Researcher: The target, a putative methyltransferase from Sandaracinus amylolyticus, is: MAKPRARDPEETPPFERVQALVKRIPRGRVATYGQLSRMIDGRLTPVGVGWAIRAASDAIPWQRVVGAKGRISTEREHPGLQREMLESEGVRFDDEGRVDLERHGWEPSVR

The starting antibody Fv is: VH: QVKLVQSGAEVKKPGASVKVSCKASGYTFTDYLMAWVRQAPGQGLEWIGEIEPKYGVTNYAQKFQGRATMTADTSTSTVYMELSSLRSEDTAVYYCARVSRALAYFDVWGQGTTVTVSS VL: DIQMTQSPSSLSASVGDRVTITCQASQDDDTVFNWYQQKPGKAPKLLIYYTSKLHSGVPSRFSGSGSGTDYTFTISSLQPEDIATYYCQQVSIYSATFGGGTKVEIK

Backbone model:
């Protein structure tokens, strides 16, 4: 996987690019932090993608972003919120609380 | 010069709270996260949590959830960490550290603040 | 939160020796791996980030490698000024965990 590259002042800020991608995830589908990192050519690590999403959580469908292997966050202030939101969208979880990525993974058009 | 300057040493009794400050200079404060890490005498480094200072978004280690509270004041470029219900095992040096938003490394550290909890 | 095992807890080597320190993490994806040096009475200093990238001003005798759950830090030729404690760190989306540290001494 490509390493993160230095910021170029003429490029769209990588946080904004991630946030725009998250808005494109359809209801009932999910993307991983690693997938989003790859879609912006590694401008942010998956950790950096997570911070970009948290920075705009009021304005984007943040619930549709999950960890590798379908792992969802354990929100300590709002336990189970992400799961409840995804279940209302028809997303299925296994016995370990992970999203079935084969069924629900987002497959955007290739560019 | 990028600098992180922390508040002075504190001596507290069990059950009290302590609030440590970390003032940043030499860079755009809201472009980075700030972490807090502590080190008990003779022990290793222990991550307490991080704050994104523009929006006040925080993330705490499970051990400190409910006891640690981090806040940021962008007008003074200062981050605060408050630890409540202190016990003797909270005796440590507390560091703030600047965190790259993109790369997740801790590149600049404060000088440390010694907090001593004793009866 | 991530569990981290750093080995060894201490070691003693001669000037010029190759020194190897390892870390094993409980999580193998969505993470970043870094290495820090700490001398007594001082704050830690970043040496290596993103598994293998040298931070500015760090001598080339320091290196890092690894993937998945297994990561290695190497000093190719130990120098007297390298006496310190070394820490690995794994950063995930939800946490940043340090290894237990490796104290490096000169024989």
């Amino acid at each position: 996987m490509a390493k993160p590259r230095a910021r170029d002042p003429e490029e769209t800020p990588p946080f904004e690019r991630v946030q725009a991608l998250v808005k494109r995830i359809p209801r009932g589908r999910v993307a991983t932090y690693g997938q989003l990192s790859r879609m912006i050519d590694g401008r942010l690590t998956p950790v950096g993608v997570g911070w970009a999403i948290r920075a705009a959580s009021d304005a984007i469908p943040w619930q549709r972003v999950v960890g590798a292997k379908g792992r969802i966050s354990t929100e300590r202030e709002h336990p189970g919120l992400q799961r409840e939101m995804l279940e209302s969208e028809g997303v299925r979880f296994d016995d370990e609380g992970r999203v079935d990525l084969e069924r629900h993974g987002w497959e955007p058009s290739v560019r | 010069q990028v600098k992180l300057v922390q508040s002075g040493a504190e001596v507290k009794k069990p059950g009290a709270s302590v609030k440590v400050s970390c003032k940043a200079s030499g860079y755009t404060f809201t472009d980075y996260l700030m972490a807090w890490v502590r080190q008990a005498p003779g022990q290793g480094l222990e991550w307490i949590g991080e704050i994104e200072p523009k929006y006040g978004v925080t993330n705490y280690a499970q051990k400190f959830q409910g006891r640690a509270t981090m806040t940021a004041d962008t007008s003074t470029s200062t981050v605060y960490m408050e630890l409540s219900s202190l016990r003797s095992e909270d005796t440590a040096v507390y560091y703030c550290a600047r965190v790259s938003r993109a790369l997740a490394y801790f590149d600049v550290w404060g000088q440390g603040t010694t907090v001593t909890v004793s009866s | 939160d991530i569990q981290m095992t750093q080995s060894p807890s201490s070691l003693s080597a001669s000037v010029g020796d190759r020194v190897t320190i390892t870390c094993q993490a409980s999580q193998d994806d969505d993470t970043v791996f870094n290495w820090y040096q700490q001398k007594p009475g001082k704050a830690p200093k970043l040496l290596i980030y993103y598994t293998s990238k040298l931070h500015s001003g760090v001598p080339s005798r320091f290196s890092g490698s690894g993937s998945g759950t297994d990561y290695t830090f190497t000093i190719s030729s130990l120098q007297p000024e390298d006496i310190a404690t070394y820490y690995c760190q794994q950063v995930s989306i939800y946490s940043a965990t340090f290894g237990g540290g490796t104290k490096v001494e000169i024989k």

Where do they meet?

Modeller: All structures and binding outcomes here are computed, not measured. Numbering is sequential along each chain, and residues without a chain label are the target's. Heavy-chain CDR-H1 and CDR-H2 gather around helical W51, while CDR-H3 reaches F15, T45 and V47. The light-chain CDRs extend the site to Y33 and the loop residues A68 and S73.

Researcher: Heavy-chain L33, in CDR-H1, packs against W51. What is the verdict on L33M?

Modeller: Beneficial, with a large predicted gain, so it becomes the best design so far. Methionine keeps that contact, and heavy-chain V99 and A104 now meet W51 as heavy-chain E50 and E52 leave it. The flexible side chain may let the indole settle among nonpolar neighbours.

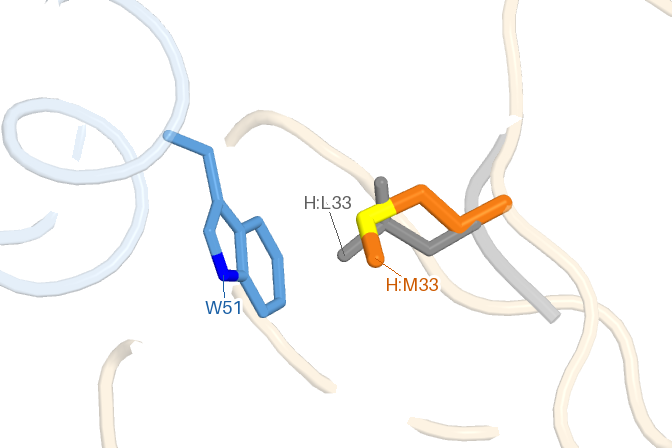
Heavy-chain L33M beside W51, with the old side chain gray, the new one orange and target residues blue. Dashes in these pictures mark polar contacts in a single prediction; the text goes by what most predictions agree on, which may be fewer bonds.

Researcher: Heavy-chain E52 in CDR-H2 and heavy-chain Y105 in CDR-H3 have no steady target contact now. True or false: E52S+Y105D would outperform the best design so far.

Modeller: False, it is predicted to underperform. The serine hydrogen-bonds to the A55 backbone and the aspartate makes no steady contact, while light-chain I93 and Y94 lose hydrogen bonds to W51 and S73. Those losses may outweigh the new bond, but neither mutation can be blamed alone.

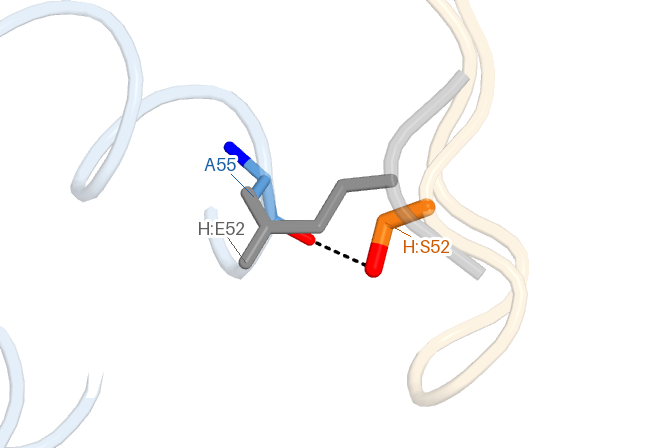
Heavy-chain E52S near A55, with the old binder laid onto the new pose.

Researcher: Light-chain D28, in CDR-L1, also lacks a steady contact. Is D28N better described as a stronger or a weaker binder?

Modeller: A much weaker one, by prediction. Asparagine finds no partner either, and heavy-chain V99 and A104 come off W51. No local contact explains this, though the lost negative charge may matter near the target's basic K69 and R71.

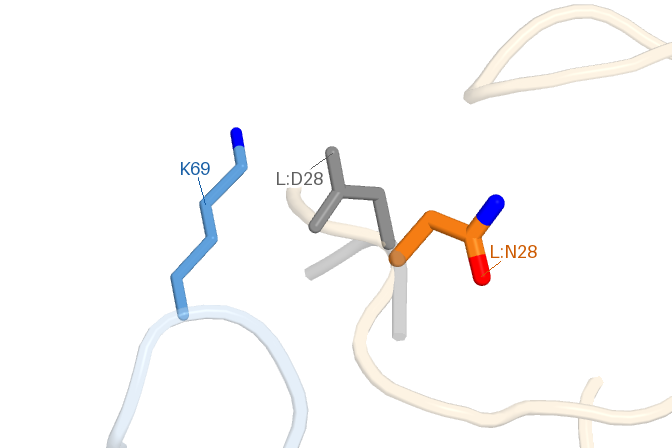
Light-chain D28N with target K69.

Researcher: Light-chain S92, in CDR-L3, only grazes V47 and W51. Weaker or stronger with S92L?

Modeller: Weaker, in the model. Leucine merely brushes V47, and light-chain Y94 loses its hydrogen bond to S73. The extra bulk probably disturbs the loop without adding useful packing.

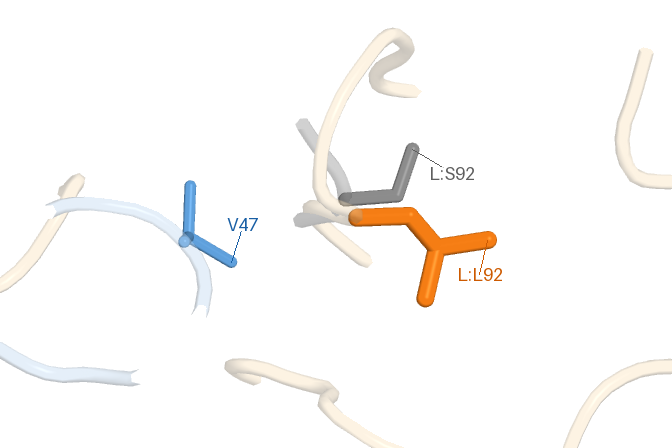
Light-chain S92L with target V47.

Researcher: Light-chain K53, in CDR-L2, has no lasting hold on the target. Does K53R lose affinity?

Modeller: Yes, predicted affinity drops. Arginine makes no steady contact either, yet light-chain V91 stops packing on W51 and light-chain I93 loses its backbone hydrogen bond there. Why such a conservative change does this is unclear.

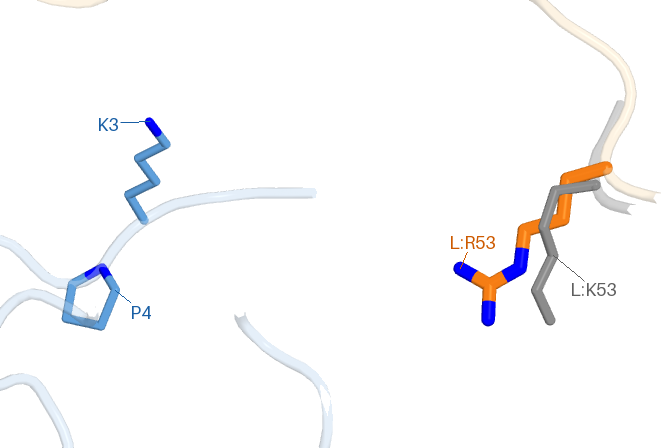
Light-chain K53R with target K3 and P4.

Researcher: Heavy-chain A104, in CDR-H3, sits against V47 and W51. Your verdict on A104W?

Modeller: Detrimental to predicted binding. Tryptophan hydrogen-bonds to T45 and packs against V47, G48 and W51, but the pose shifts. Heavy-chain Y55 leaves A55, heavy-chain V99 leaves W51 and heavy-chain R101 leaves F15. The ring seems to make room for itself at its neighbours' expense.

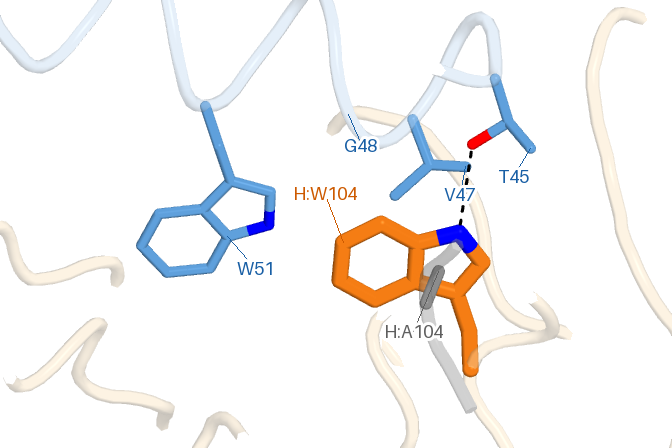
Heavy-chain A104W among target T45, V47, G48 and W51.

Researcher: Back in CDR-L3, light-chain S92 makes its glancing contacts, while light-chain Y94 packs on R54 and S73 and hydrogen-bonds to S73 and E75. Would S92G+Y94G beat the best design so far?

Modeller: No, it is expected to bind less well. Light-chain G92 only skims V47, and light-chain G94 trades the tyrosine's contacts for a backbone hydrogen bond to R76. Light-chain V91 also slips off W51. Two glycines may loosen the loop, though their effects cannot be separated.

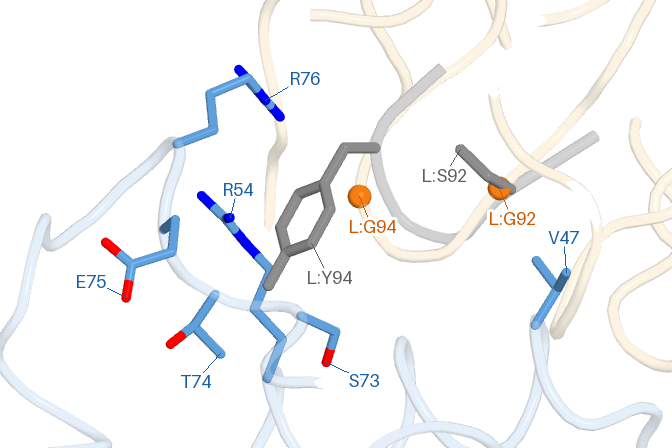
Light-chain S92G+Y94G with target V47, R54, S73, T74, E75 and R76.

Researcher: Take that same tyrosine, with its packing and hydrogen bonds, on its own. Does light-chain Y94H make a stronger binder or a weaker one?

Modeller: Neither; predicted binding is about the same, and the tyrosine stays. Histidine loses the hydrogen bonds and scarcely reaches R54 and S73, while heavy-chain V57 picks up R54. Those bonds apparently contribute little, perhaps because water can satisfy the same polar groups.

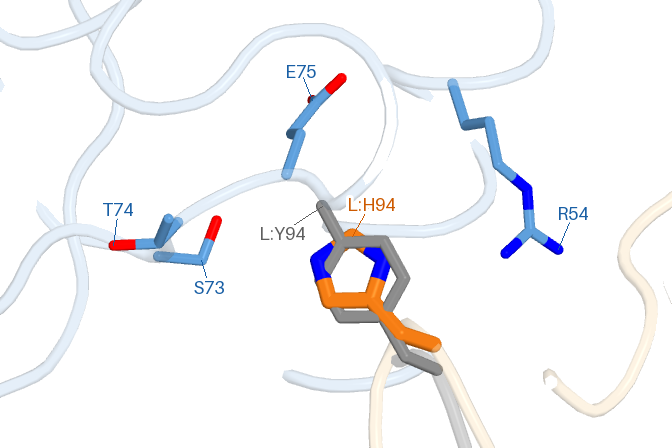
Light-chain Y94H with target R54, S73, T74 and E75.

Researcher: Heavy-chain D31, in CDR-H1, makes no steady contact. Weaker or stronger with D31E?

Modeller: The prediction is weaker. Glutamate stays unengaged, while heavy-chain E50 gains packing and a hydrogen bond with W51, and light-chain I93 meets V47. These added contacts do not account for the decline.

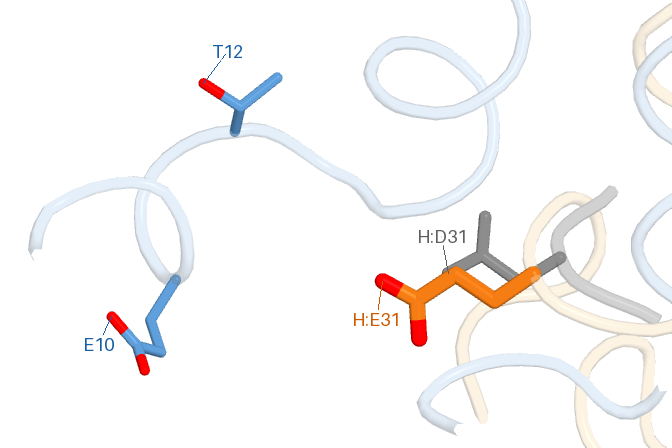
Heavy-chain D31E with target E10 and T12.

Researcher: Heavy-chain A102, in CDR-H3, hydrogen-bonds to T45 through its backbone, and light-chain Y50, in CDR-L2, packs on the same threonine. Does A102N+Y50L cost affinity?

Modeller: Yes, modelled affinity falls. Asparagine keeps the backbone bonds and adds packing on T45, but leucine hardly reaches it. The pose shifts, pulling heavy-chain Y55, V99 and R101 from their partners. Either added bulk or the missing aromatic ring could be responsible.

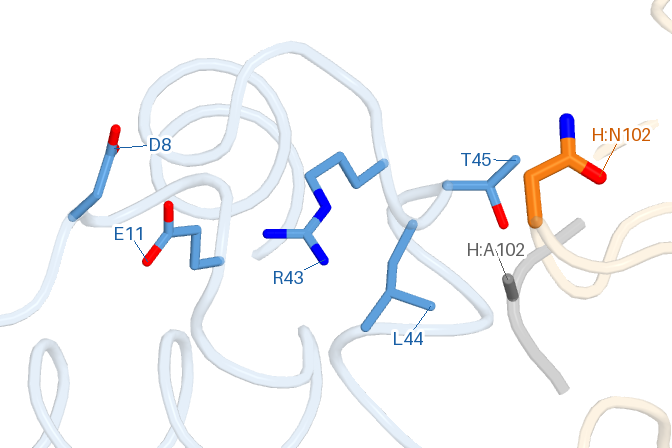
Heavy-chain A102N with target D8, E11, R43, L44 and T45.

Researcher: Light-chain D29, in CDR-L1, packs on A68 and forms a salt bridge with R71. How do you judge D29T?

Modeller: Beneficial: predicted binding improves, and this mutant, still carrying heavy-chain M33, is now the best design so far. Threonine keeps the A68 packing and hydrogen-bonds to R71, while light-chain D28 takes over the salt bridge. Holding the arginine with both residues is the likely advantage.

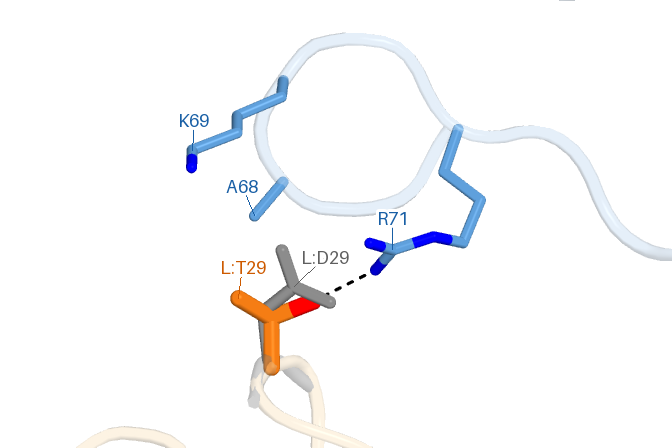
Light-chain D29T with target A68, K69 and R71.

Researcher: So light-chain T29 holds A68 and R71, and heavy-chain A102 still bonds to T45. True or false: A102F+T29L would do better.

Modeller: False, it is predicted to do far worse. The model cannot place the binder reliably, so no new contacts can be described. Phenylalanine may crowd the T45 loop, and leucine has no hydroxyl to offer R71, but this pair does not tell us which matters.

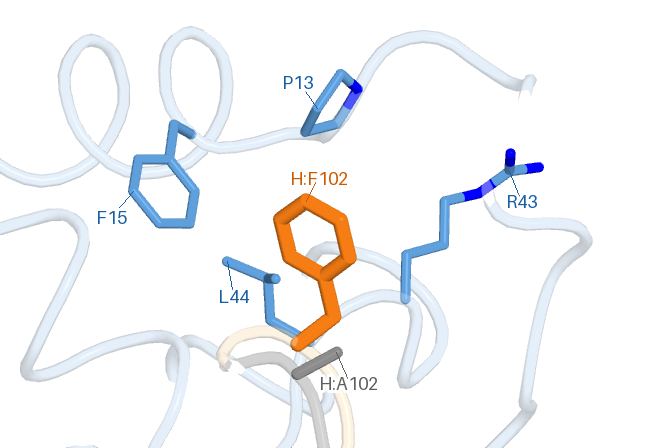
Heavy-chain A102F with target P13, F15, R43 and L44.

Researcher: Heavy-chain M33 packs on W51, and heavy-chain E52 has no steady partner. Is M33L+E52D a stronger or a weaker binder?

Modeller: A stronger one in the prediction, and it becomes the best design so far, keeping light-chain T29. The restored leucine packs on W51, aspartate lightly touches F15, and heavy-chain N59 gains R54. The shorter acid may fit this edge better, although neither mutation is isolated. Methionine is evidently dispensable in this setting.

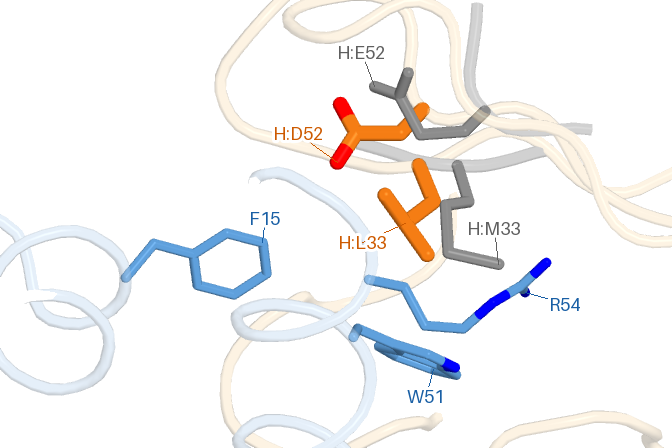
Heavy-chain M33L+E52D with target F15, W51 and R54.

Researcher: Light-chain D30, in CDR-L1, hydrogen-bonds to the A68 backbone. Weaker or stronger with D30Q?

Modeller: Far weaker, as modelled. Glutamine packs on P46 and gives up that bond, and light-chain T29 loses both A68 and R71. The short carboxylate probably anchors the loop in a way that a longer, neutral amide cannot.

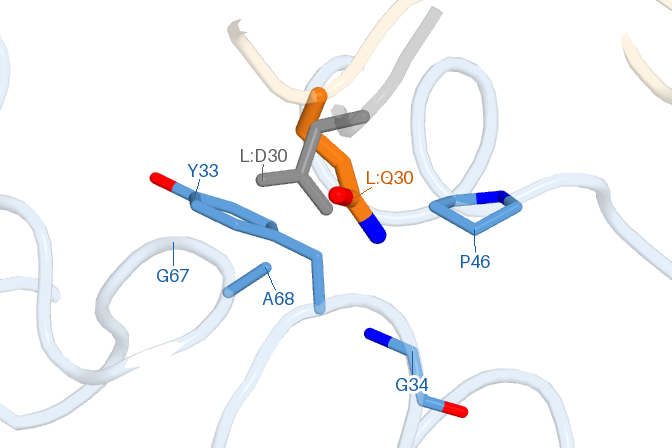
Light-chain D30Q with target Y33, G34, P46, G67 and A68.

Researcher: Heavy-chain A104 now packs just on W51. Does A104G lose affinity?

Modeller: Yes, the predicted loss is large. Glycine has no steady target contact. Removing the methyl group likely leaves a gap beside the indole and makes CDR-H3 floppier. Since tryptophan also fares worse, this spot seems to suit a small side chain.

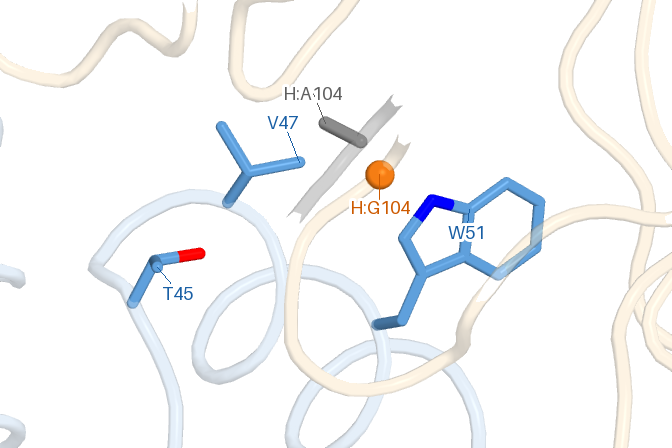
Heavy-chain A104G with target T45, V47 and W51.

Researcher: Which design comes out best overall?

Modeller: The one with light-chain D29T and heavy-chain E52D, with heavy-chain position 33 back to leucine. It is predicted to bind far better than the start, and its interface is modelled with confidence.

Its sequence is: VH: QVKLVQSGAEVKKPGASVKVSCKASGYTFTDYLMAWVRQAPGQGLEWIGEIDPKYGVTNYAQKFQGRATMTADTSTSTVYMELSSLRSEDTAVYYCARVSRALAYFDVWGQGTTVTVSS VL: DIQMTQSPSSLSASVGDRVTITCQASQDTDTVFNWYQQKPGKAPKLLIYYTSKLHSGVPSRFSGSGSGTDYTFTISSLQPEDIATYYCQQVSIYSATFGGGTKVEIK

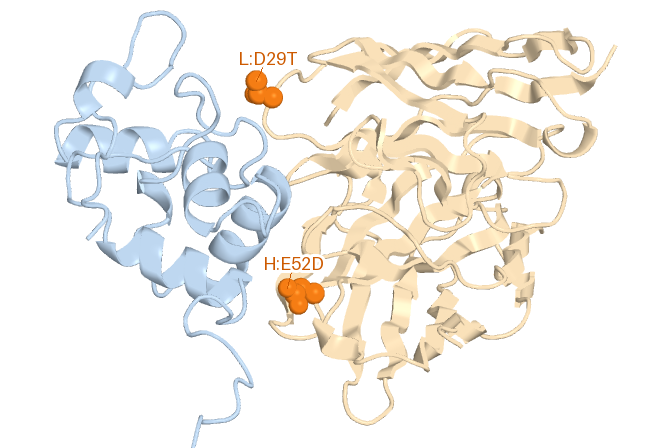
The final complex, target pale blue and binder pale orange, with side chains that differ from the start as orange spheres.

Researcher: What does this target want from a binder?

Modeller: The predictions favor a close nonpolar fit around W51, supplied by heavy-chain L33, V99 and A104 and light-chain V91. Heavy-chain position 33 accommodates leucine or methionine, while 104 prefers alanine to glycine or tryptophan. Beside this core, heavy-chain Y55, V57, N59 and R101 cover F15, R54 and A55, with aspartate at heavy-chain 52 in the best combination.

At T45, they favor keeping the backbone bonds of heavy-chain A102 and the ring of light-chain Y50, though those positions change only in paired mutations. At A68 and R71, they favor short polar side chains: light-chain D28 for the salt bridge, light-chain T29 for packing and a hydrogen bond, and light-chain D30 for the target's backbone. Light-chain 94 accepts tyrosine or histidine.

They argue against replacing those two CDR-L1 aspartates with amides, adding bulk at heavy-chain 104 or light-chain 92, and assuming that a residue without a steady contact is free to change.